The antibody covered a mostly helical patch of 5-carboxymethyl-2-hydroxymuconate isomerase from Shewanella. Along this surface, charged and polar side chains alternated with hydrophobic ones, and short stretches of loop lay at the edges. No binding measurements stand behind what follows: every structure and every outcome was predicted.

Target sequence: MPHCVIEYSAPLAELIDIPKLVKETHQGAIDSGLFESKAIKIRAHRCDDFLMGTEPDDNFIHIRLSIMPDRSNEQKTVLLERIYANIVALTSDVNSVTIEILDIDSQHYFKALAPS

Starting antibody Fv: VH: EVQLVQSGAEVKKPGASVKVSCKASGYTFTDHTMHWVRQAPGQGLEWIGYILPEVGVTTYRRKFQGRVTMTADTSTSTVYMELSSLRSEDTAVYYCARQLDGTRSGRVLAYWGQGTLVTVSS VL: DVQVTQSPSSLSASVGDRVTITCRSSQSLEQFRFGASLSWYLHKPGKAPQLLIYEISNRLSGVPDRFSGSGSGTDFTLTISSLQPEDFATYYCQQSVLFLITFGQGTKVEIK

Computed backbone of the complex, before any changes:
Amino acid sequence: MPHCVIEYSAPLAELIDIPKLVKETHQGAIDSGLFESKAIKIRAHRCDDFLMGTEPDDNFIHIRLSIMPDRSNEQKTVLLERIYANIVALTSDVNSVTIEILDIDSQHYFKALAPS
Amino acid sequence: EVQLVQSGAEVKKPGASVKVSCKASGYTFTDHTMHWVRQAPGQGLEWIGYILPEVGVTTYRRKFQGRVTMTADTSTSTVYMELSSLRSEDTAVYYCARQLDGTRSGRVLAYWGQGTLVTVSS
Amino acid sequence: DVQVTQSPSSLSASVGDRVTITCRSSQSLEQFRFGASLSWYLHKPGKAPQLLIYEISNRLSGVPDRFSGSGSGTDFTLTISSLQPEDFATYYCQQSVLFLITFGQGTKVEIK
């Protein structure tokens, strides 16, 4: 149900463990208690072309998490806190780390799951 | 108005457990974390942890990890804090507290229960 | 673990005095643009703590304007511009970083 996209500047592929970033972000979402672990879908995209304000050597990570719209402000705050707590050690030298939570349009959301 | 009403004073022996209740009213119970803070005689305030009701997510300060359990009953709007393996240094006034509305930076405790004295003595 | 240290531990003052209490954190709050703050509380024996100042300098509604908070980084100050009889109490600073809360050890303000 939640969908998470991690975008990162290409130089970070040489500086941090991107597969671990994916795993730690996933664990943060689990730690929030808001979701079943099987429902959390995460992917990371390398950004080869990017511009970081006035500092050309700066790197970024942006995490966008799309969720169902019925969560309270405090539930969203706990979610942000748990994700950041899991990734802070891995990302401490990254110039910009941002996390945003977006409510999906639940009336126009489709899901089909393969039989188990 | 926000009100937090706690259970009465308790006297316990070392090694026992205590469970303190905090009944909330005047707000949507499931929308806010509930925190616990204690003050031992002659000491300052000490944060224990919080629970997010309905979801049941908890965070405990490391010192209390393994001895504290927080639970919530959404049907009665009540939070419970249980502290096990009691020692004499656990003698304190225990407060429940709820955060201030509308803050964007960190957590701030604006609404407090009246306190529950827990005495641990031989 | 974050350490939050208040100074002084106690002080004696008269009605009308200007009182200043300092709070020092082992971590800069400016490192944590997300989920970090500093607040101040008043606590009298037999009563629950009372929030005075949140997010460094914002007075809670109903708190007299003689109370002010300031600071940045690791160093923060509560000032009482003209001490009143009801202000004799213990004052705590509180830091919040992410989901963790830490109180200072307290500053007892006593009548001289």

Residues are numbered sequentially along each chain, not by an antibody numbering scheme. VH and VL mark the binder's heavy and light variable domains.

## Mutant 1: VH Thr58→Gln

In the starting design, VH Thr58 of CDR-H2 hydrogen-bonded to the target's Arg82 through its backbone. With glutamine there, the antibody was predicted to rank alongside the start. The new residue only grazed Arg82, apparently offering nothing extra, and the edit was not kept.

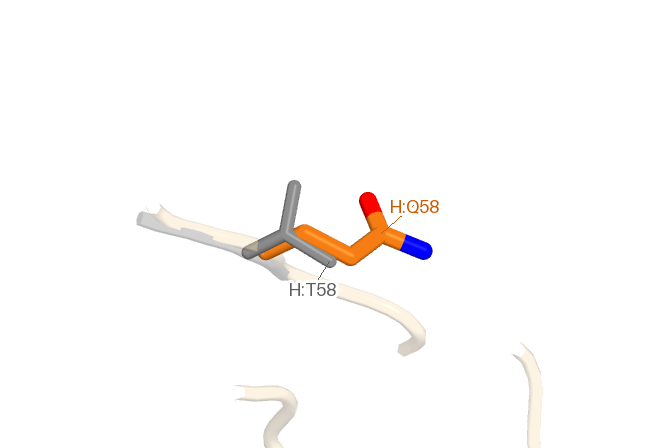
VH Thr58→Gln, with the old side chain in gray and the new in orange; target residues, blue in these close-ups, are too distant to appear here. Only one of the repeated predictions is pictured each time, with dashes for its possible hydrogen bonds; a bond that most other predictions lack is treated as absent in the text.

## Mutant 2: VH Thr33→Ala

VH Thr33, in CDR-H1, lay against the target's Glu74 and hydrogen-bonded to it. Predicted binding was preserved with alanine. The smaller residue still touched Glu74 without the hydrogen bond, suggesting that the threonine hydroxyl was dispensable. The start remained the best design so far.

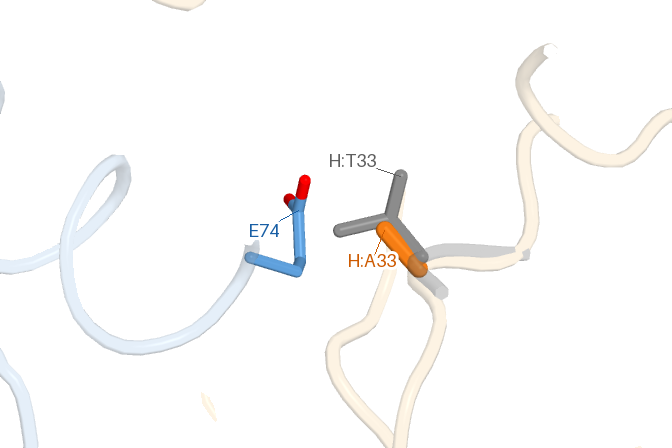
VH Thr33→Ala beside the target's Glu74.

## Mutant 3: VH Thr58→Glu

This edit put a negative charge on the residue whose backbone bonded to the target's Arg82. Glutamate left modelled complex formation essentially unaffected and found no lasting partner. Elsewhere, VH Tyr50 gained a hydrogen bond to Arg82 and VL Arg33 bonded to the target's backbone at Thr91 and Val94, while VH Leu52 lost touch with target Val78. These shifts may have offset one another, and threonine stayed.

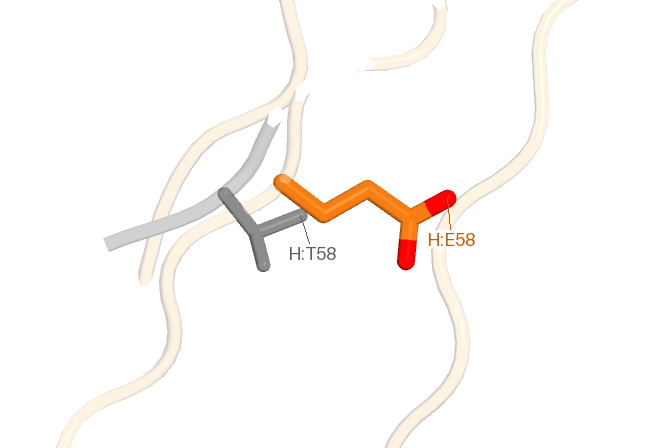
VH Thr58→Glu, with no target residue near enough to draw.

## Mutant 4: VH Thr58→Asp

Aspartate brought the same charge on a shorter side chain, again replacing the threonine bonded to target Arg82. Its computed effect on binding was neutral, and it was set aside. It only brushed Arg82. VL Phe32 and Arg33 gained hydrogen bonds to the target's Tyr84 and Val94, respectively, and VH Thr33 lost its bond to target Glu74. With glutamine, glutamate and aspartate all tolerated, the side chain at VH 58 seemed to matter little.

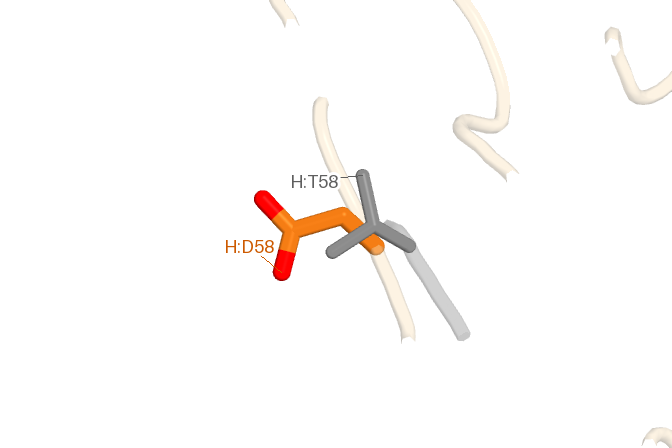
VH Thr58→Asp, with no target residue in drawing range.

## Mutant 5: VH Thr33→His

Histidine placed a ring where VH Thr33 had met the target's Glu74. The predicted verdict was severe impairment, and the edit was dropped. The antibody could not be placed reliably on the target, so its new contacts were unknown. Since threonine and alanine both fitted, the ring was plausibly too bulky for a position so near the helix.

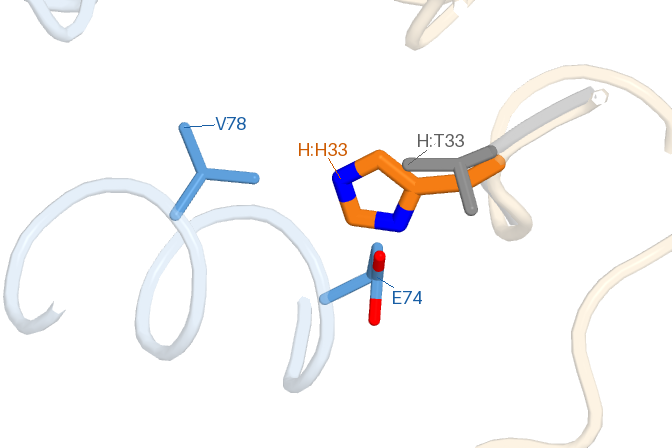
VH Thr33→His laid onto the earlier design's pose, with the target's Glu74 and Val78.

## Mutant 6: VL Leu98→Ser

VL Leu98, in CDR-L3, rested against the target's Tyr84. With serine, the mutant was expected to bind about as well as the start, which was retained. Serine hardly reached the tyrosine, so the leucine contact had probably been worth little.

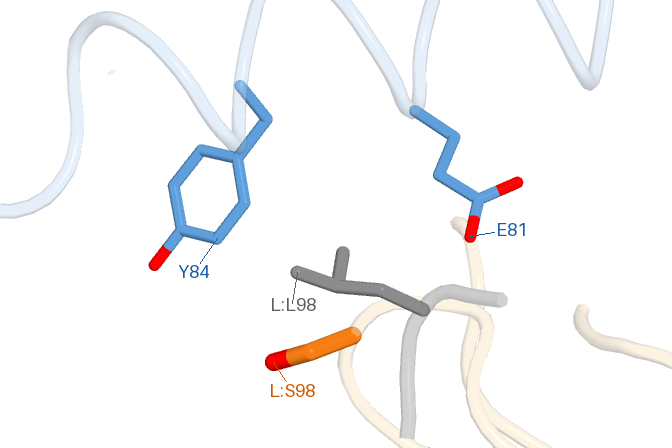
VL Leu98→Ser near the target's Glu81 and Tyr84.

## Mutant 7: VL Leu98→Met

Here the branched leucine on the target's Tyr84 gave way to a longer, unbranched side chain. Predicted binding improved greatly, making this the best design so far.

Methionine also lay against Tyr84, and its flexibility may have let it fit the aromatic ring better and the whole antibody settle differently. The VH Thr30 backbone gained a hydrogen bond to target Gln75, VH His32 gained one to target Glu74, and VH Tyr50 met target Glu81. In exchange, VH Gln99 lost its bond to Glu74 and VL Phe99 left target Ala85.

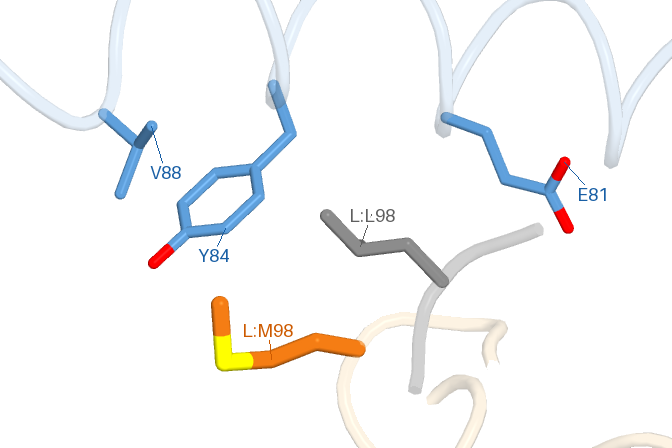
VL Leu98→Met with the target's Glu81, Tyr84 and Val88.

## Mutant 8: VL Met98→Trp

Tryptophan replaced the newly adopted methionine on the target's Tyr84. The edit was predicted to strongly disfavor complex formation, so methionine stayed. Tryptophan still touched Tyr84, but neighboring VL Phe99 lost contact with target Leu80. The large, rigid ring probably disturbed the fit of CDR-L3: more hydrophobic surface is of little use in an unsuitable shape.

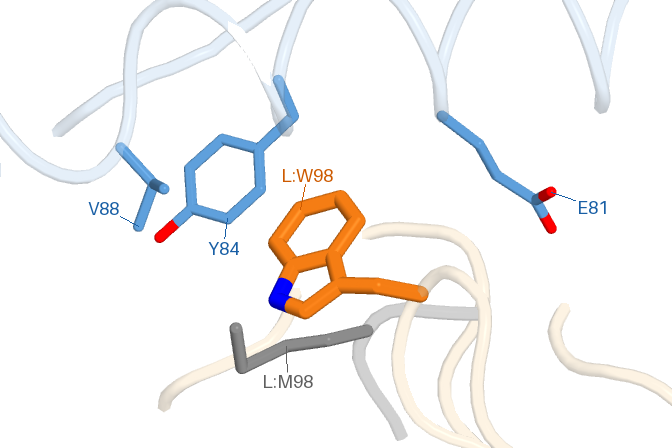
VL Met98→Trp with the target's Glu81, Tyr84 and Val88.

## Mutant 9: VH Val57→Tyr/VH Gln99→His

VH Val57 in CDR-H2 had touched the target's Ser32, and VH Gln99 in CDR-H3 its Glu74. The pair's computed effect, judged against the best design so far, was a reduction in binding, and neither edit was kept.

Tyrosine retained Ser32 and reached the target's Val78 and Arg82, while histidine stayed against Glu74. However, VH His32 lost its hold on Glu74, and VH Thr33 traded a backbone hydrogen bond to it for simple contact. That disruption may have outweighed the added packing, though neither edit could be blamed alone.

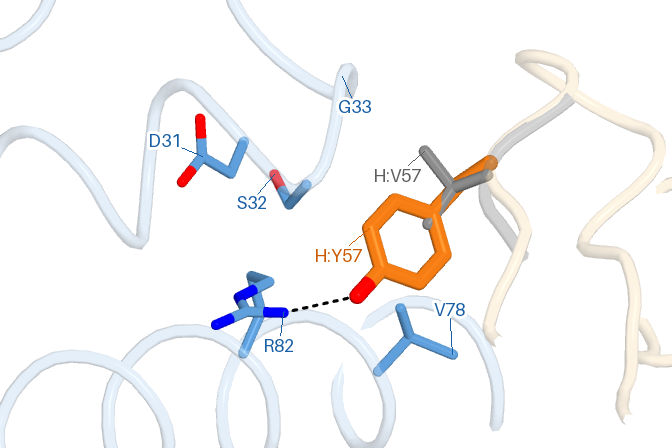
VH Val57→Tyr among the target's Asp31, Ser32, Gly33, Val78 and Arg82.

## Mutant 10: VH Tyr50→Arg

VH Tyr50, in CDR-H2, lay across the target's Val78 and Glu81 and hydrogen-bonded to the latter. With arginine introduced, the prediction was a large loss of binding, and no trustworthy arrangement of the complex emerged. Arginine can pair with glutamate, but here it removed an aromatic ring and put positive charge near the target's Arg82. Either could have hurt, and tyrosine remained.

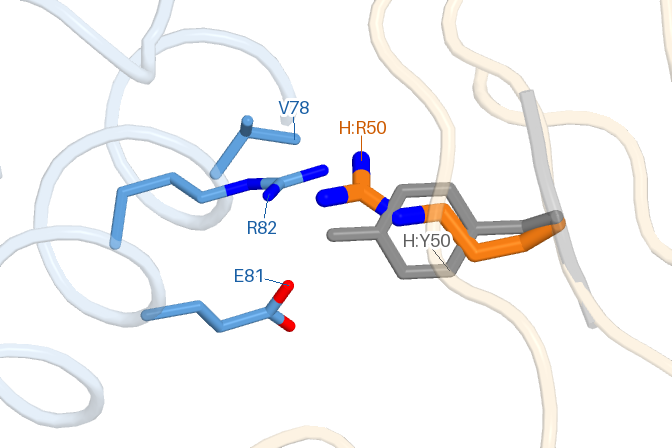
VH Tyr50→Arg laid onto the earlier design's pose, with the target's Val78, Glu81 and Arg82.

## Mutant 11: VH Asp31→Gly

VH Asp31, in CDR-H1, sat against the target's Ser72 and bonded to it through its own backbone. With glycine, the antibody ranked far below the best design so far in predicted binding, and the edit was discarded. That backbone bond survived, but the bonds from VH Thr30 to target Gln75 and from VH His32 to target Glu74 disappeared. Glycine frees a backbone to move, and it may have loosened the loop that positioned both neighbors.

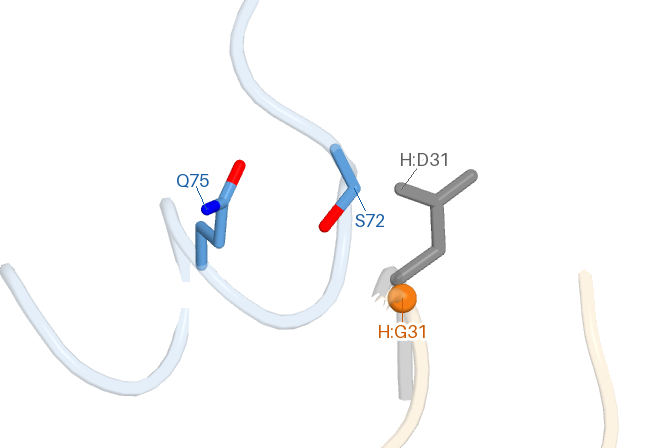
VH Asp31→Gly beside the target's Ser72 and Gln75.

## Mutant 12: VH Arg107→Ser

VH Arg107, in CDR-H3, formed a salt bridge with the target's Glu81. Modelled binding held steady with serine, although it made no persistent contact. VL Phe99 lost the target's Leu80 and Glu81, while VH Glu54, VL Phe32 and VL Met98 picked up its Gln75, Tyr84 and Thr77, respectively. Either these contacts compensated or the salt bridge had contributed little. Arginine was retained.

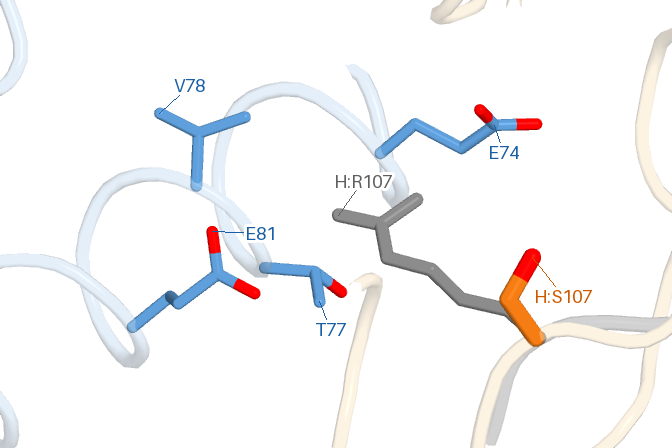
VH Arg107→Ser with the target's Glu74, Thr77, Val78 and Glu81.

## Mutant 13: VH Glu54→Ser

VH Glu54, in CDR-H2, only skimmed the target's Arg71 and Gln75. Serine was predicted to favor complex formation, and it joined VL Met98 in the best design so far. It formed a hydrogen bond to Gln75, with no contact changes elsewhere. A short hydroxyl side chain apparently suited the nearby amide better than a long, charged one without a firm partner.

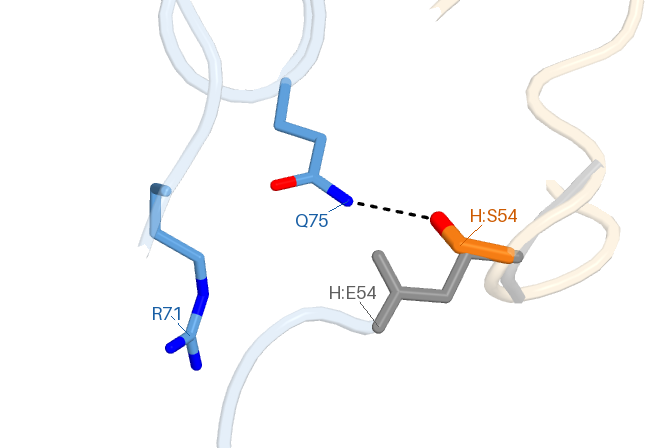
VH Glu54→Ser beside the target's Arg71 and Gln75.

## Mutant 14: VH Thr59→Val

VH Thr59, in CDR-H2, hydrogen-bonded to the target's Glu81 and Arg82. Valine has nearly the same shape, with a methyl in place of the hydroxyl. Its predicted effect was a steep reduction in binding, so threonine stayed.

Valine touched Arg82 but made neither bond. Farther away, VH Thr30 and His32 lost their bonds to target Gln75 and Glu74, although VH Arg107 gained a salt bridge to Glu74. The hydroxyl likely helped align the antibody along this charged part of the helix.

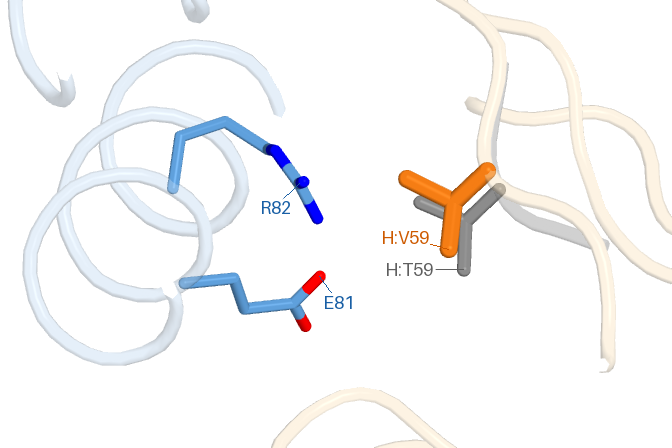
VH Thr59→Val facing the target's Glu81 and Arg82.

## Mutant 15: VH Arg107→Lys/VL Phe99→Asp

VH Arg107 had paired with the target's Glu81, while VL Phe99 in CDR-L3 nestled among its Thr77, Leu80, Glu81 and Tyr84. The computed verdict was impaired binding, and both edits were left behind.

Lysine preserved the salt bridge. Aspartate touched only Glu81, bringing like charges together, and VH Tyr50 lost its packing and VH Thr59 its hydrogen bond with that glutamate. VL Phe34 gained contact with it, and VL Arg33 bonded to the backbone of target Val94. Exchanging a ring for a repelling charge seemed the likelier cause, but neither edit was tested alone.

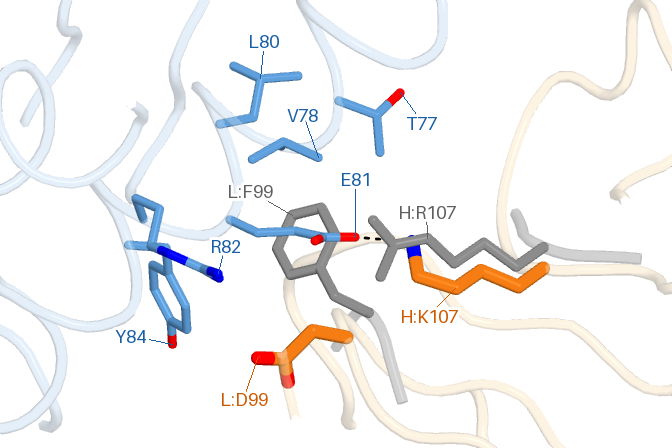
VH Arg107→Lys/VL Phe99→Asp with the target's Thr77, Val78, Leu80, Glu81, Arg82 and Tyr84.

## Mutant 16: VH Ser105→Thr

VH Ser105, in CDR-H3, had no stable contact with the target. With threonine, the antibody was predicted to rank level with the best design so far. The added methyl group seemingly found nothing to engage, and the edit was not carried forward.

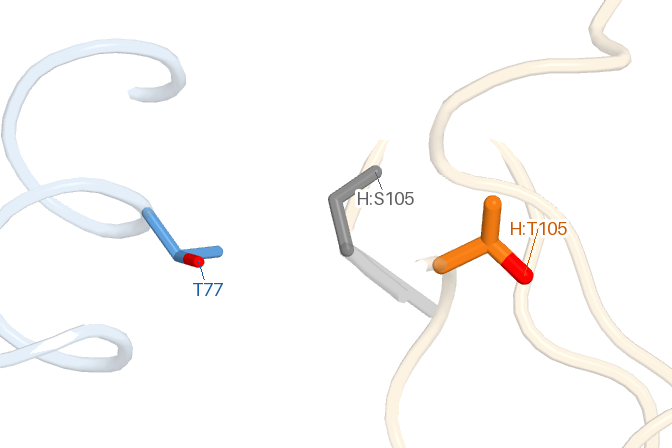
VH Ser105→Thr near the target's Thr77.

## Mutant 17: VH Gln99→Leu/VL Ala36→Ser

VH Gln99 lay against the target's Glu74, whereas VL Ala36 in CDR-L1 had no regular partner on the target. Predicted binding improved, and both edits were kept. Leucine still touched Glu74, serine made no lasting contact, and VH Thr59 lost its bond to target Glu81. These contacts did not explain the gain, and the credit could not be divided between the edits.

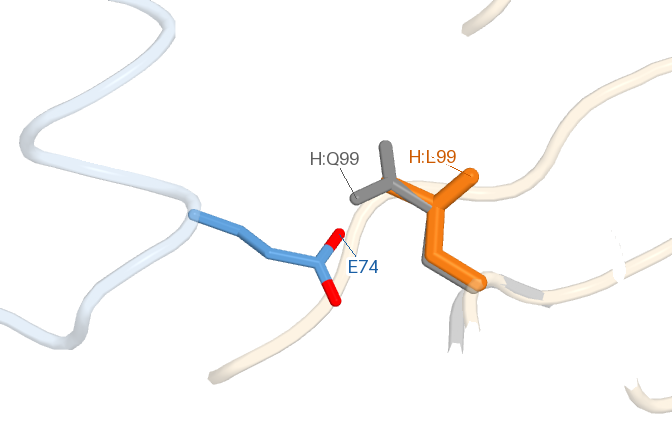
VH Gln99→Leu beside the target's Glu74.

## The best design and what this target wants

Mutant 17 was the best overall, with predicted binding far better than the start. It carried VH Glu54→Ser/VH Gln99→Leu/VL Ala36→Ser/VL Leu98→Met, and its interface was modelled with confidence.

Final sequence: VH: EVQLVQSGAEVKKPGASVKVSCKASGYTFTDHTMHWVRQAPGQGLEWIGYILPSVGVTTYRRKFQGRVTMTADTSTSTVYMELSSLRSEDTAVYYCARLLDGTRSGRVLAYWGQGTLVTVSS VL: DVQVTQSPSSLSASVGDRVTITCRSSQSLEQFRFGSSLSWYLHKPGKAPQLLIYEISNRLSGVPDRFSGSGSGTDFTLTISSLQPEDFATYYCQQSVMFLITFGQGTKVEIK

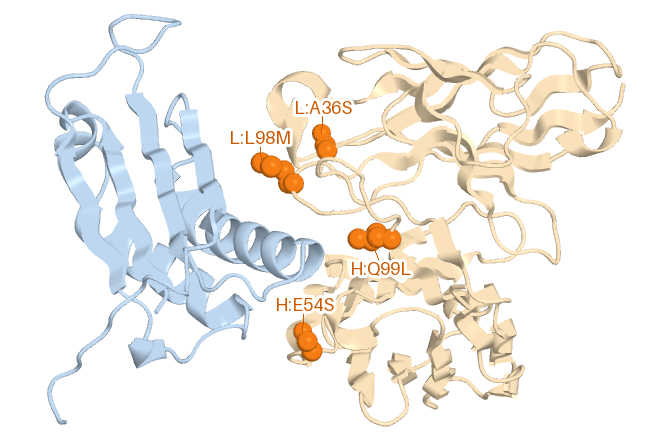
The whole final complex, with the target in pale blue, the binder in pale orange and side chains that differ from the start as orange spheres.

The predictions favored a binder that followed the changing chemistry of the target's helix. Around target Leu80 and Tyr84, that meant well-fitted hydrophobic groups: methionine at VL 98 in preference to leucine, serine or especially tryptophan, and probably an aromatic ring at VL 99. Around target Val78, Glu81 and Arg82, it meant the hydroxyl-bearing VH Tyr50 and Thr59. At target Ser72, Glu74 and Gln75, it meant hydrogen bonds from VH residues 30 to 33, a small side chain at VH 33 and serine at VH 54. VH Leu99 and VL Ser36 were supported only as a pair, while VH 58, 105 and 107 tolerated the single edits tried.

The predictions argued against glycine at VH 31, bulk at VH 33, arginine at VH 50, losing the hydroxyl at VH 59 and, less certainly, an acid beside target Glu81. Several mutants with weaker predicted binding still touched the target at the edited position but lost CDR-H1 hydrogen bonds, so the predictions favored edits that left that network intact.